The binder covered a patch of a YheU family protein from Oceanospirillales where the first few residues of the chain lie near a strand and an acidic loop, mixing greasy side chains with negative charges. The binder was a nanobody, numbered here sequentially along its chain.

Target: MIIPPNMLEEATLKNLVEEFVTRNGTDNGDDSSLQQRVNAVMNQLALKQVVIVYDDVTETANIVPADTVAMA

Starting nanobody: QVQLQESGGGLVQAGGSLRLSCAASGRTFSNYMMGWFRQAPGKEREFVATVSRRGGLLVYADFVKGRFTLSRDNAKNMVYLQMNSLKPEDTAVYYCGAYRRRGSEYSMDDPDYWGQGTQVTVSS

In silico complex, binder last:
Amino acid sequence: MIIPPNMLEEATLKNLVEEFVTRNGTDNGDDSSLQQRVNAVMNQLALKQVVIVYDDVTETANIVPADTVAMA
Amino acid sequence: QVQLQESGGGLVQAGGSLRLSCAASGRTFSNYMMGWFRQAPGKEREFVATVSRRGGLLVYADFVKGRFTLSRDNAKNMVYLQMNSLKPEDTAVYYCGAYRRRGSEYSMDDPDYWGQGTQVTVSS
Repeated sequence: MIIPPNMLEEATLKNLVEEFVTRNGTDNGDDSSLQQRVNAVMNQLALKQVVIVYDDVTETANIVPADTVAMA
Repeated sequence: QVQLQESGGGLVQAGGSLRLSCAASGRTFSNYMMGWFRQAPGKEREFVATVSRRGGLLVYADFVKGRFTLSRDNAKNMVYLQMNSLKPEDTAVYYCGAYRRRGSEYSMDDPDYWGQGTQVTVSS
């Protein structure tokens, strides 16, 4: 299920993005690099370059490129 | 495999509050993601809110954020929609919906099971 970011409460969205960045972060980052990556993902969501996908079998949310999901 | 019955609708003045309930029958209630939808006269049905099976994810339409609160009680097979700061444009028939487990390839606008609806009327 694709979840539009504007339909999540701000705290929920921020926590989701931070968890995603942490799982998929590079080893080259420091604390400022983490915040920079969070901001980048937030911008990508705003530009609809990536989408949030919820899986109700695994009960997980993930952030994937918009071109990897069917666009109706 | 799940039957849904809404209640708690009625007439209320603008700025008022209502609490909608959705009673579910069936042993598998905790296996359904649950949502609320509404349909105003002459309009298409629209998404209001949804909650994950265990309550860990809450999704709200923009036009209701900060005013409506969705919750579920799996022990009682109930879903609740607390509606505050009601406006005349919130007037609609409100529907409870249930989603079968389908992984990631389904729409939040497309639950598999529907209740019969409850009327909410907000007077100006």

Nothing was measured in a lab: all structures were computed, and each outcome was judged from the predicted interface. Every round tested one replacement against the parent sequence, the best design up to that point.

Round 1 tried S107D in the binder's CDR3 loop, where the serine only grazed target Met1. Predicted binding was essentially unchanged, and the parent sequence stayed. The aspartate made no lasting contact, suggesting that this position contributed little.

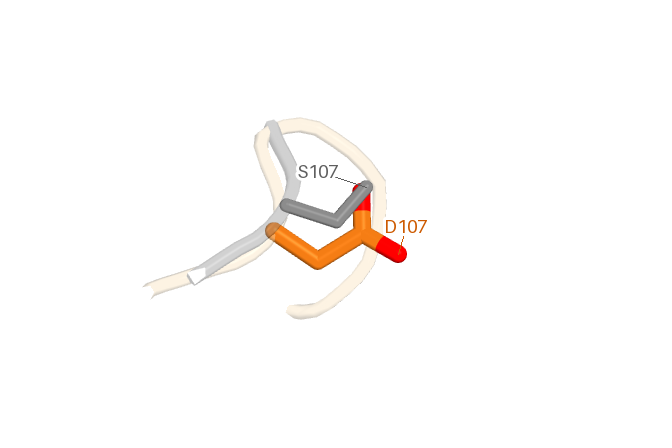
S107D, with no target residue near enough to draw; close-ups show old side chains in gray, new ones in orange and target residues in blue. Here and below, any dashes link polar atoms that lie close in one sampled model; the text counts only contacts that most of the models share.

In round 2, R102N replaced a CDR3 arginine whose backbone hydrogen-bonded to target Asp56. The variant underperformed in silico. Asparagine rested against target Asp55 and Asp56 without that bond, and binder Arg53 lost its salt bridge to target Glu59. Arginine's positive charge may have helped position the binder against this acidic stretch.

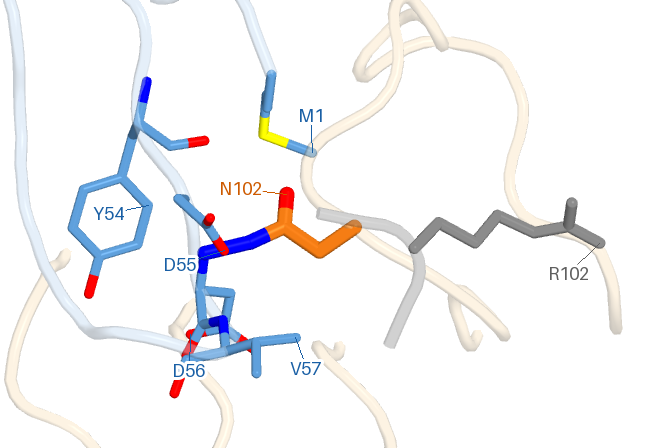
R102N with target Met1, Tyr54, Asp55, Asp56 and Val57.

Round 3 brought Y106Q, at a CDR3 tyrosine that lay against target Met1 and Asp56 and hydrogen-bonded to the latter. This design was predicted to bind more tightly and became the parent sequence. Glutamine stayed against Met1 and added a backbone-to-backbone hydrogen bond with it, although binder Gly103 lost a similar link to Asp56. The slimmer side chain may have let the loop settle closer to the start of the target chain.

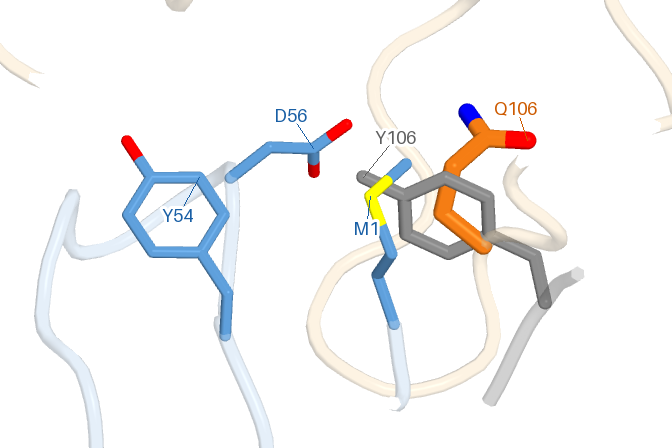
Y106Q with target Met1, Tyr54 and Asp56.

S104N, in round 4, altered a CDR3 serine that paired backbones with target Met1 and touched target Asp55. Predicted binding weakened. Asparagine kept the pairing but lost the Asp55 contact, so serine's small size probably fitted better.

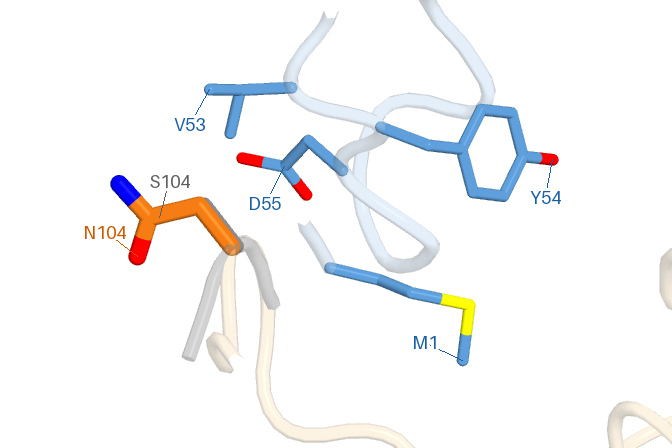
S104N with target Met1, Val53, Tyr54 and Asp55.

Round 5 tested M108P, where the CDR3 methionine nestled among target Met1, Ile3 and Met7. The design was predicted to bind far more weakly. Proline exchanged Ile3 for target Pro4, binder Arg53 switched its salt bridge from target Glu59 to Asp56, and binder Arg102 lost its bond to Asp56. A short, rigid ring seemed a poor substitute for a long, flexible chain in this hydrophobic patch.

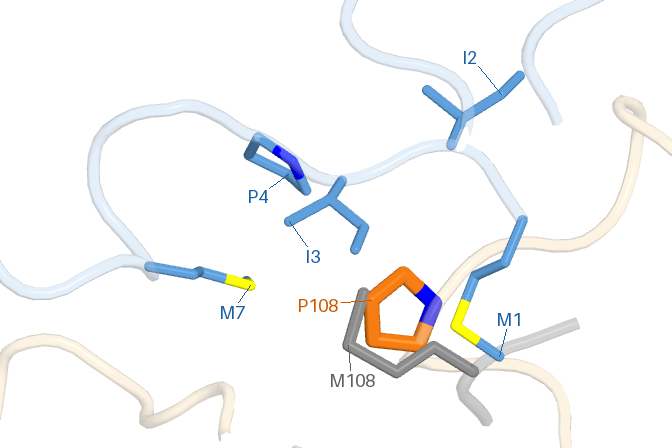
M108P with target Met1, Ile2, Ile3, Pro4 and Met7.

For round 6, G103P replaced the CDR3 glycine whose backbone hydrogen-bonded to target Asp56. It underperformed badly in silico. Proline made no stable contact, and the backbone bonds from binder Arg102 to Asp56 and from binder Gln106 to target Met1 vanished. The loop probably depended on a shape that glycine's flexible backbone allowed.

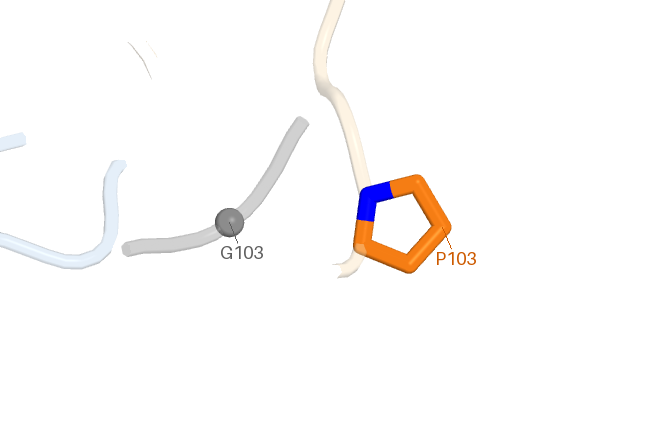
G103P, with the old binder laid onto the new pose and no target residue near enough to draw.

Round 7 moved to CDR2 with S52R, at a serine that just brushed target Tyr54. Predicted binding fell sharply. Arginine did press against Tyr54, so the contacts left the drop unexplained.

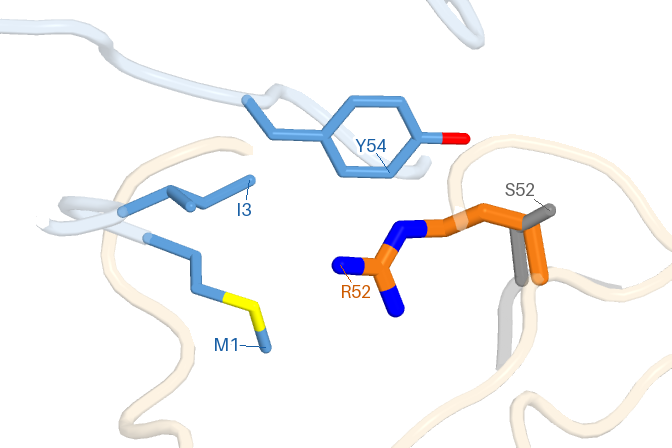
S52R with target Met1, Ile3 and Tyr54.

G103A, in round 8, added a methyl group to the binder glycine bonded to target Asp56. The variant was predicted to bind much more weakly. Alanine only skimmed target Val57, and the same Arg102 and Gln106 bonds disappeared as with proline. Even a tiny side chain apparently disturbed the loop.

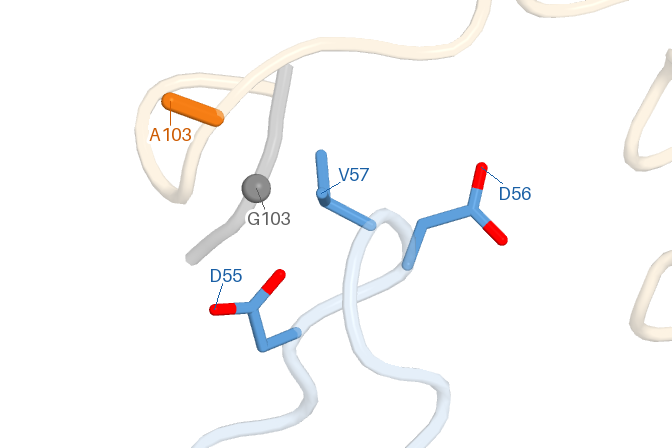
G103A with target Asp55, Asp56 and Val57.

In round 9, R54N removed a CDR2 arginine that leaned on target Glu59 and formed a salt bridge with it. The two designs performed about equally in silico, so the parent sequence was kept. Asparagine hydrogen-bonded to Glu59 instead, suggesting that a neutral polar partner sufficed here.

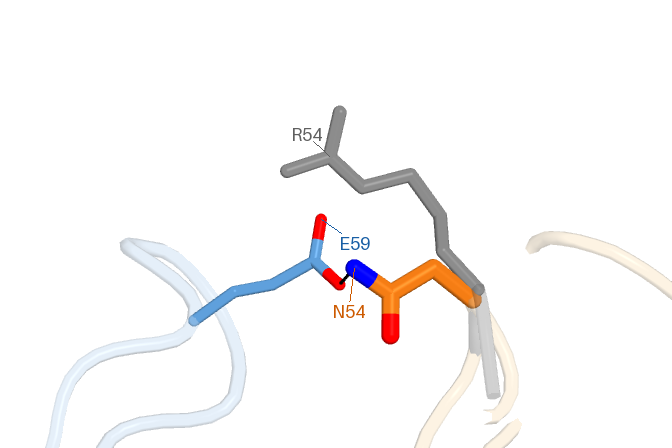
R54N with target Glu59.

Round 10 tried G103F, putting an aromatic ring on the binder glycine that bonded to target Asp56. Predicted binding was far weaker. Phenylalanine hardly reached target Val57, and the Arg102 and Gln106 backbone bonds broke again. A new salt bridge from binder Arg53 to Asp56 evidently could not compensate.

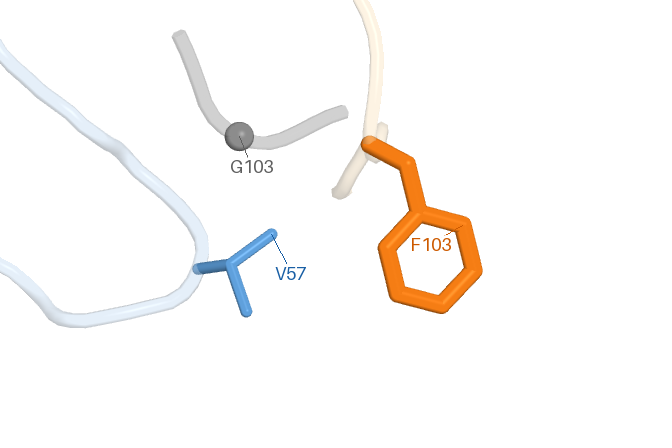
G103F near target Val57, with the old binder laid onto the new pose.

Round 11 placed a negative charge at that same binder position beside target Asp56, with G103E. It underperformed by a wide margin in silico. Glutamate barely met target Val57, and binder Arg102, Ser104 and Gln106 all lost backbone bonds to the target. Charge repulsion may have contributed, but the neutral replacements pointed to the loss of glycine as the shared cause.

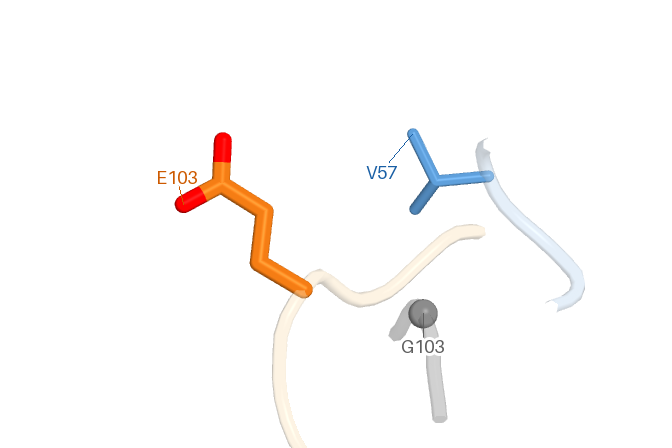
G103E near target Val57, with the old binder laid onto the new pose.

M33F, in round 12, changed a CDR1 methionine that had lain against target Met1 and Tyr54 in the starting design. The result was predicted to bind far more weakly. No reliable binding arrangement emerged; perhaps a stiff ring could not fit where methionine could bend.

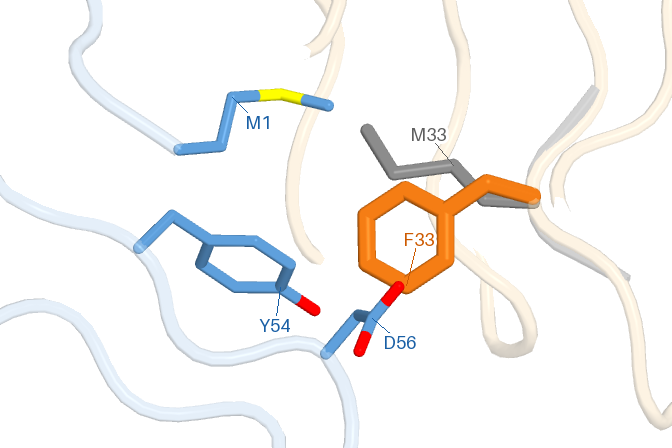
M33F laid onto the earlier design's pose, with target Met1, Tyr54 and Asp56.

Round 13 tested V59I at a CDR2 valine seated against target Ile3 and Met7. In silico, it greatly underperformed the parent sequence. The binder's placement became uncertain, which might mean that this hydrophobic spot had no room for an extra carbon.

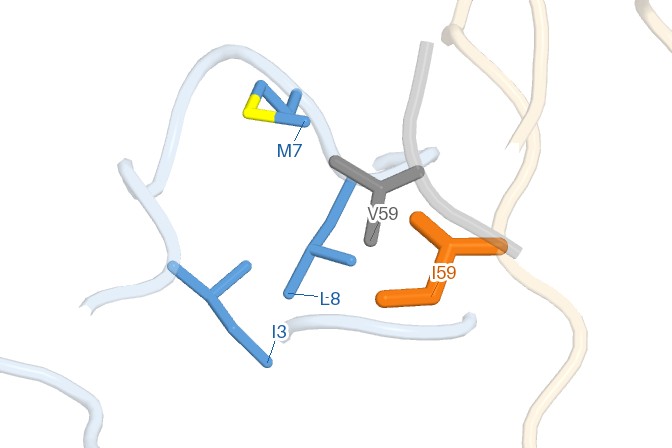
V59I with target Ile3, Met7 and Leu8.

In round 14, S52G removed the side chain of the CDR2 serine at the edge of target Tyr54. Predicted binding dropped steeply, and the complex could not be modelled with confidence. Since both a larger and a smaller residue fared poorly, serine may have been supporting the shape of its own loop.

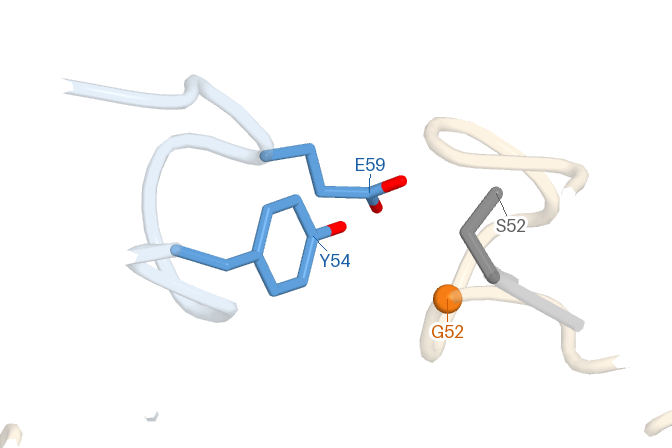
S52G with target Tyr54 and Glu59.

Round 15 made the replacement R100K, at a CDR3 arginine in faint contact with target Asp56. Predicted binding held about level, and the parent sequence remained. Lysine kept both the charge and the marginal contact, which likely explained the tie.

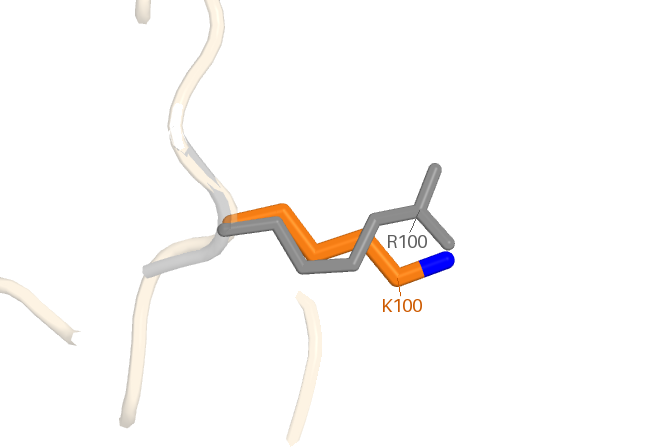
R100K, with no target residue near enough to draw.

R102A, in round 16, trimmed the CDR3 arginine whose backbone bonded to target Asp56. This variant was predicted to bind much more weakly. It yielded no trustworthy pose. Together with the asparagine result, this suggested that arginine's length or charge mattered, although its bond came from the backbone.

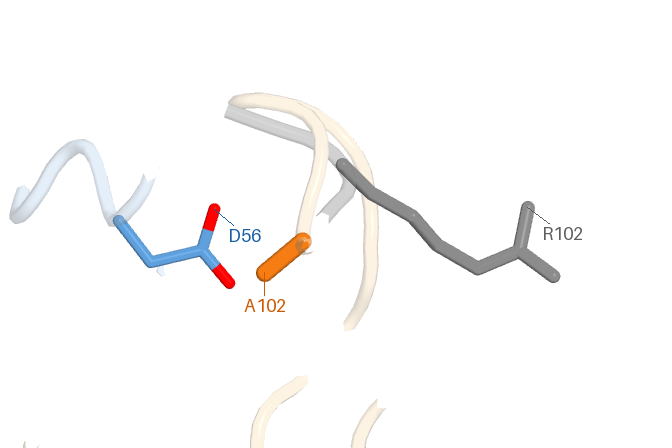
R102A laid onto the earlier design's pose, with target Asp56.

Round 17 applied R101A to the neighboring CDR3 arginine, which by then only glanced off target Asp56 and Val57. It outperformed the parent sequence in silico and took its place. Alanine was just as peripheral, but binder Gln106 now rested against Asp56. In the framework, Phe47 lost contact with target Met7, and Asp62 lost its hydrogen bond to target Asn6. Shedding a bulky, little-used side chain may have helped CDR3 settle, though the contacts offered no clear explanation.

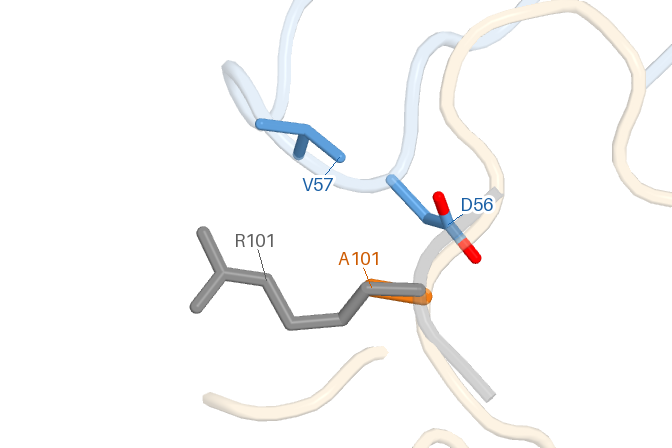
R101A with target Asp56 and Val57.

Round 18 revisited G103P on the new parent sequence, where the glycine still bonded to target Asp56. Predicted binding was far weaker. Proline scarcely touched target Val57, and binder Arg102 and Ser104 lost their backbone bonds to the target, even as the Phe47 and Asp62 contacts returned. The loop's apparent need for glycine had persisted.

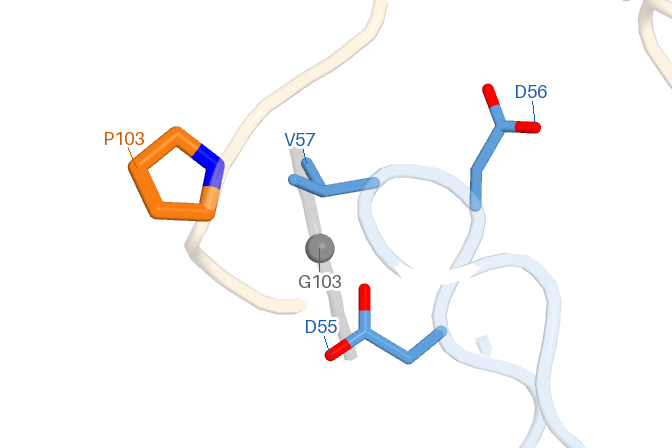
G103P with target Asp55, Asp56 and Val57.

In round 19, M108A shortened the CDR3 methionine lying against target Met1 and Met7. The design underperformed heavily in silico. No dependable pose was found. Like proline, alanine probably lacked the reach to fill the hydrophobic patch.

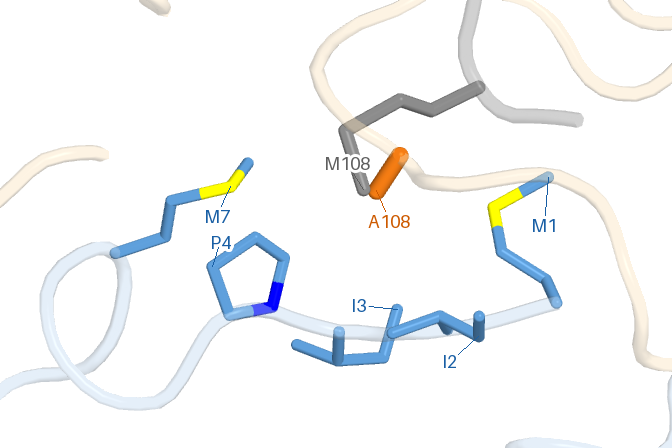
M108A with target Met1, Ile2, Ile3, Pro4 and Met7.

The best design overall carried Y106Q and R101A. It was predicted to bind far more tightly than the starting nanobody, with moderate confidence in its modelled interface.

Final nanobody: QVQLQESGGGLVQAGGSLRLSCAASGRTFSNYMMGWFRQAPGKEREFVATVSRRGGLLVYADFVKGRFTLSRDNAKNMVYLQMNSLKPEDTAVYYCGAYRARGSEQSMDDPDYWGQGTQVTVSS

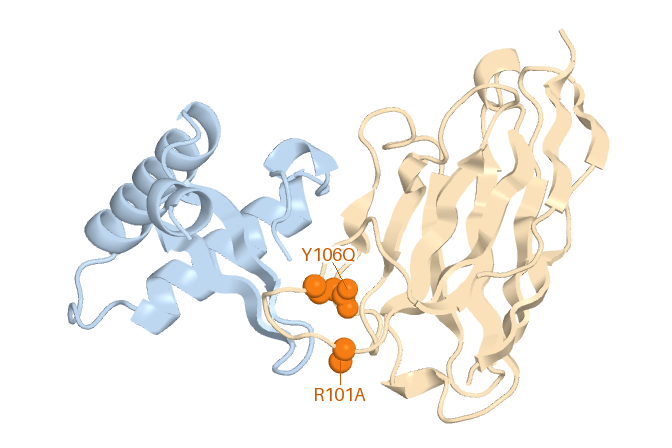
The final complex, with the target in pale blue, the binder in pale orange and the side chains that differ from the start as orange spheres.

For this target, the predictions favored closely fitted hydrophobic side chains over its Met1, Ile3 and Met7: flexible methionines at binder positions 33 and 108, and a compact valine at 59. Binder Leu57 covered target Tyr54, while framework Tyr60 and Lys65 bonded to the target backbone from Asn6 to Leu8, though none of these binder residues was varied.

Along CDR3, the predictions favored a backbone able to hydrogen-bond to target Asp56 and Met1, with arginine at 102, glycine at 103, serine at 104 and glutamine at 106, the last also bonding to Asp56 in the final model. Alanine suited position 101 better than arginine. Target Glu59 formed salt bridges with binder Arg53 and Arg54, although asparagine served about as well at 54. The changes to avoid, by these predictions, were adding a side chain at binder position 103, shortening Arg102 or Met108, enlarging Met33, Val59 or Ser104, and replacing Ser52, however slight its contact looked.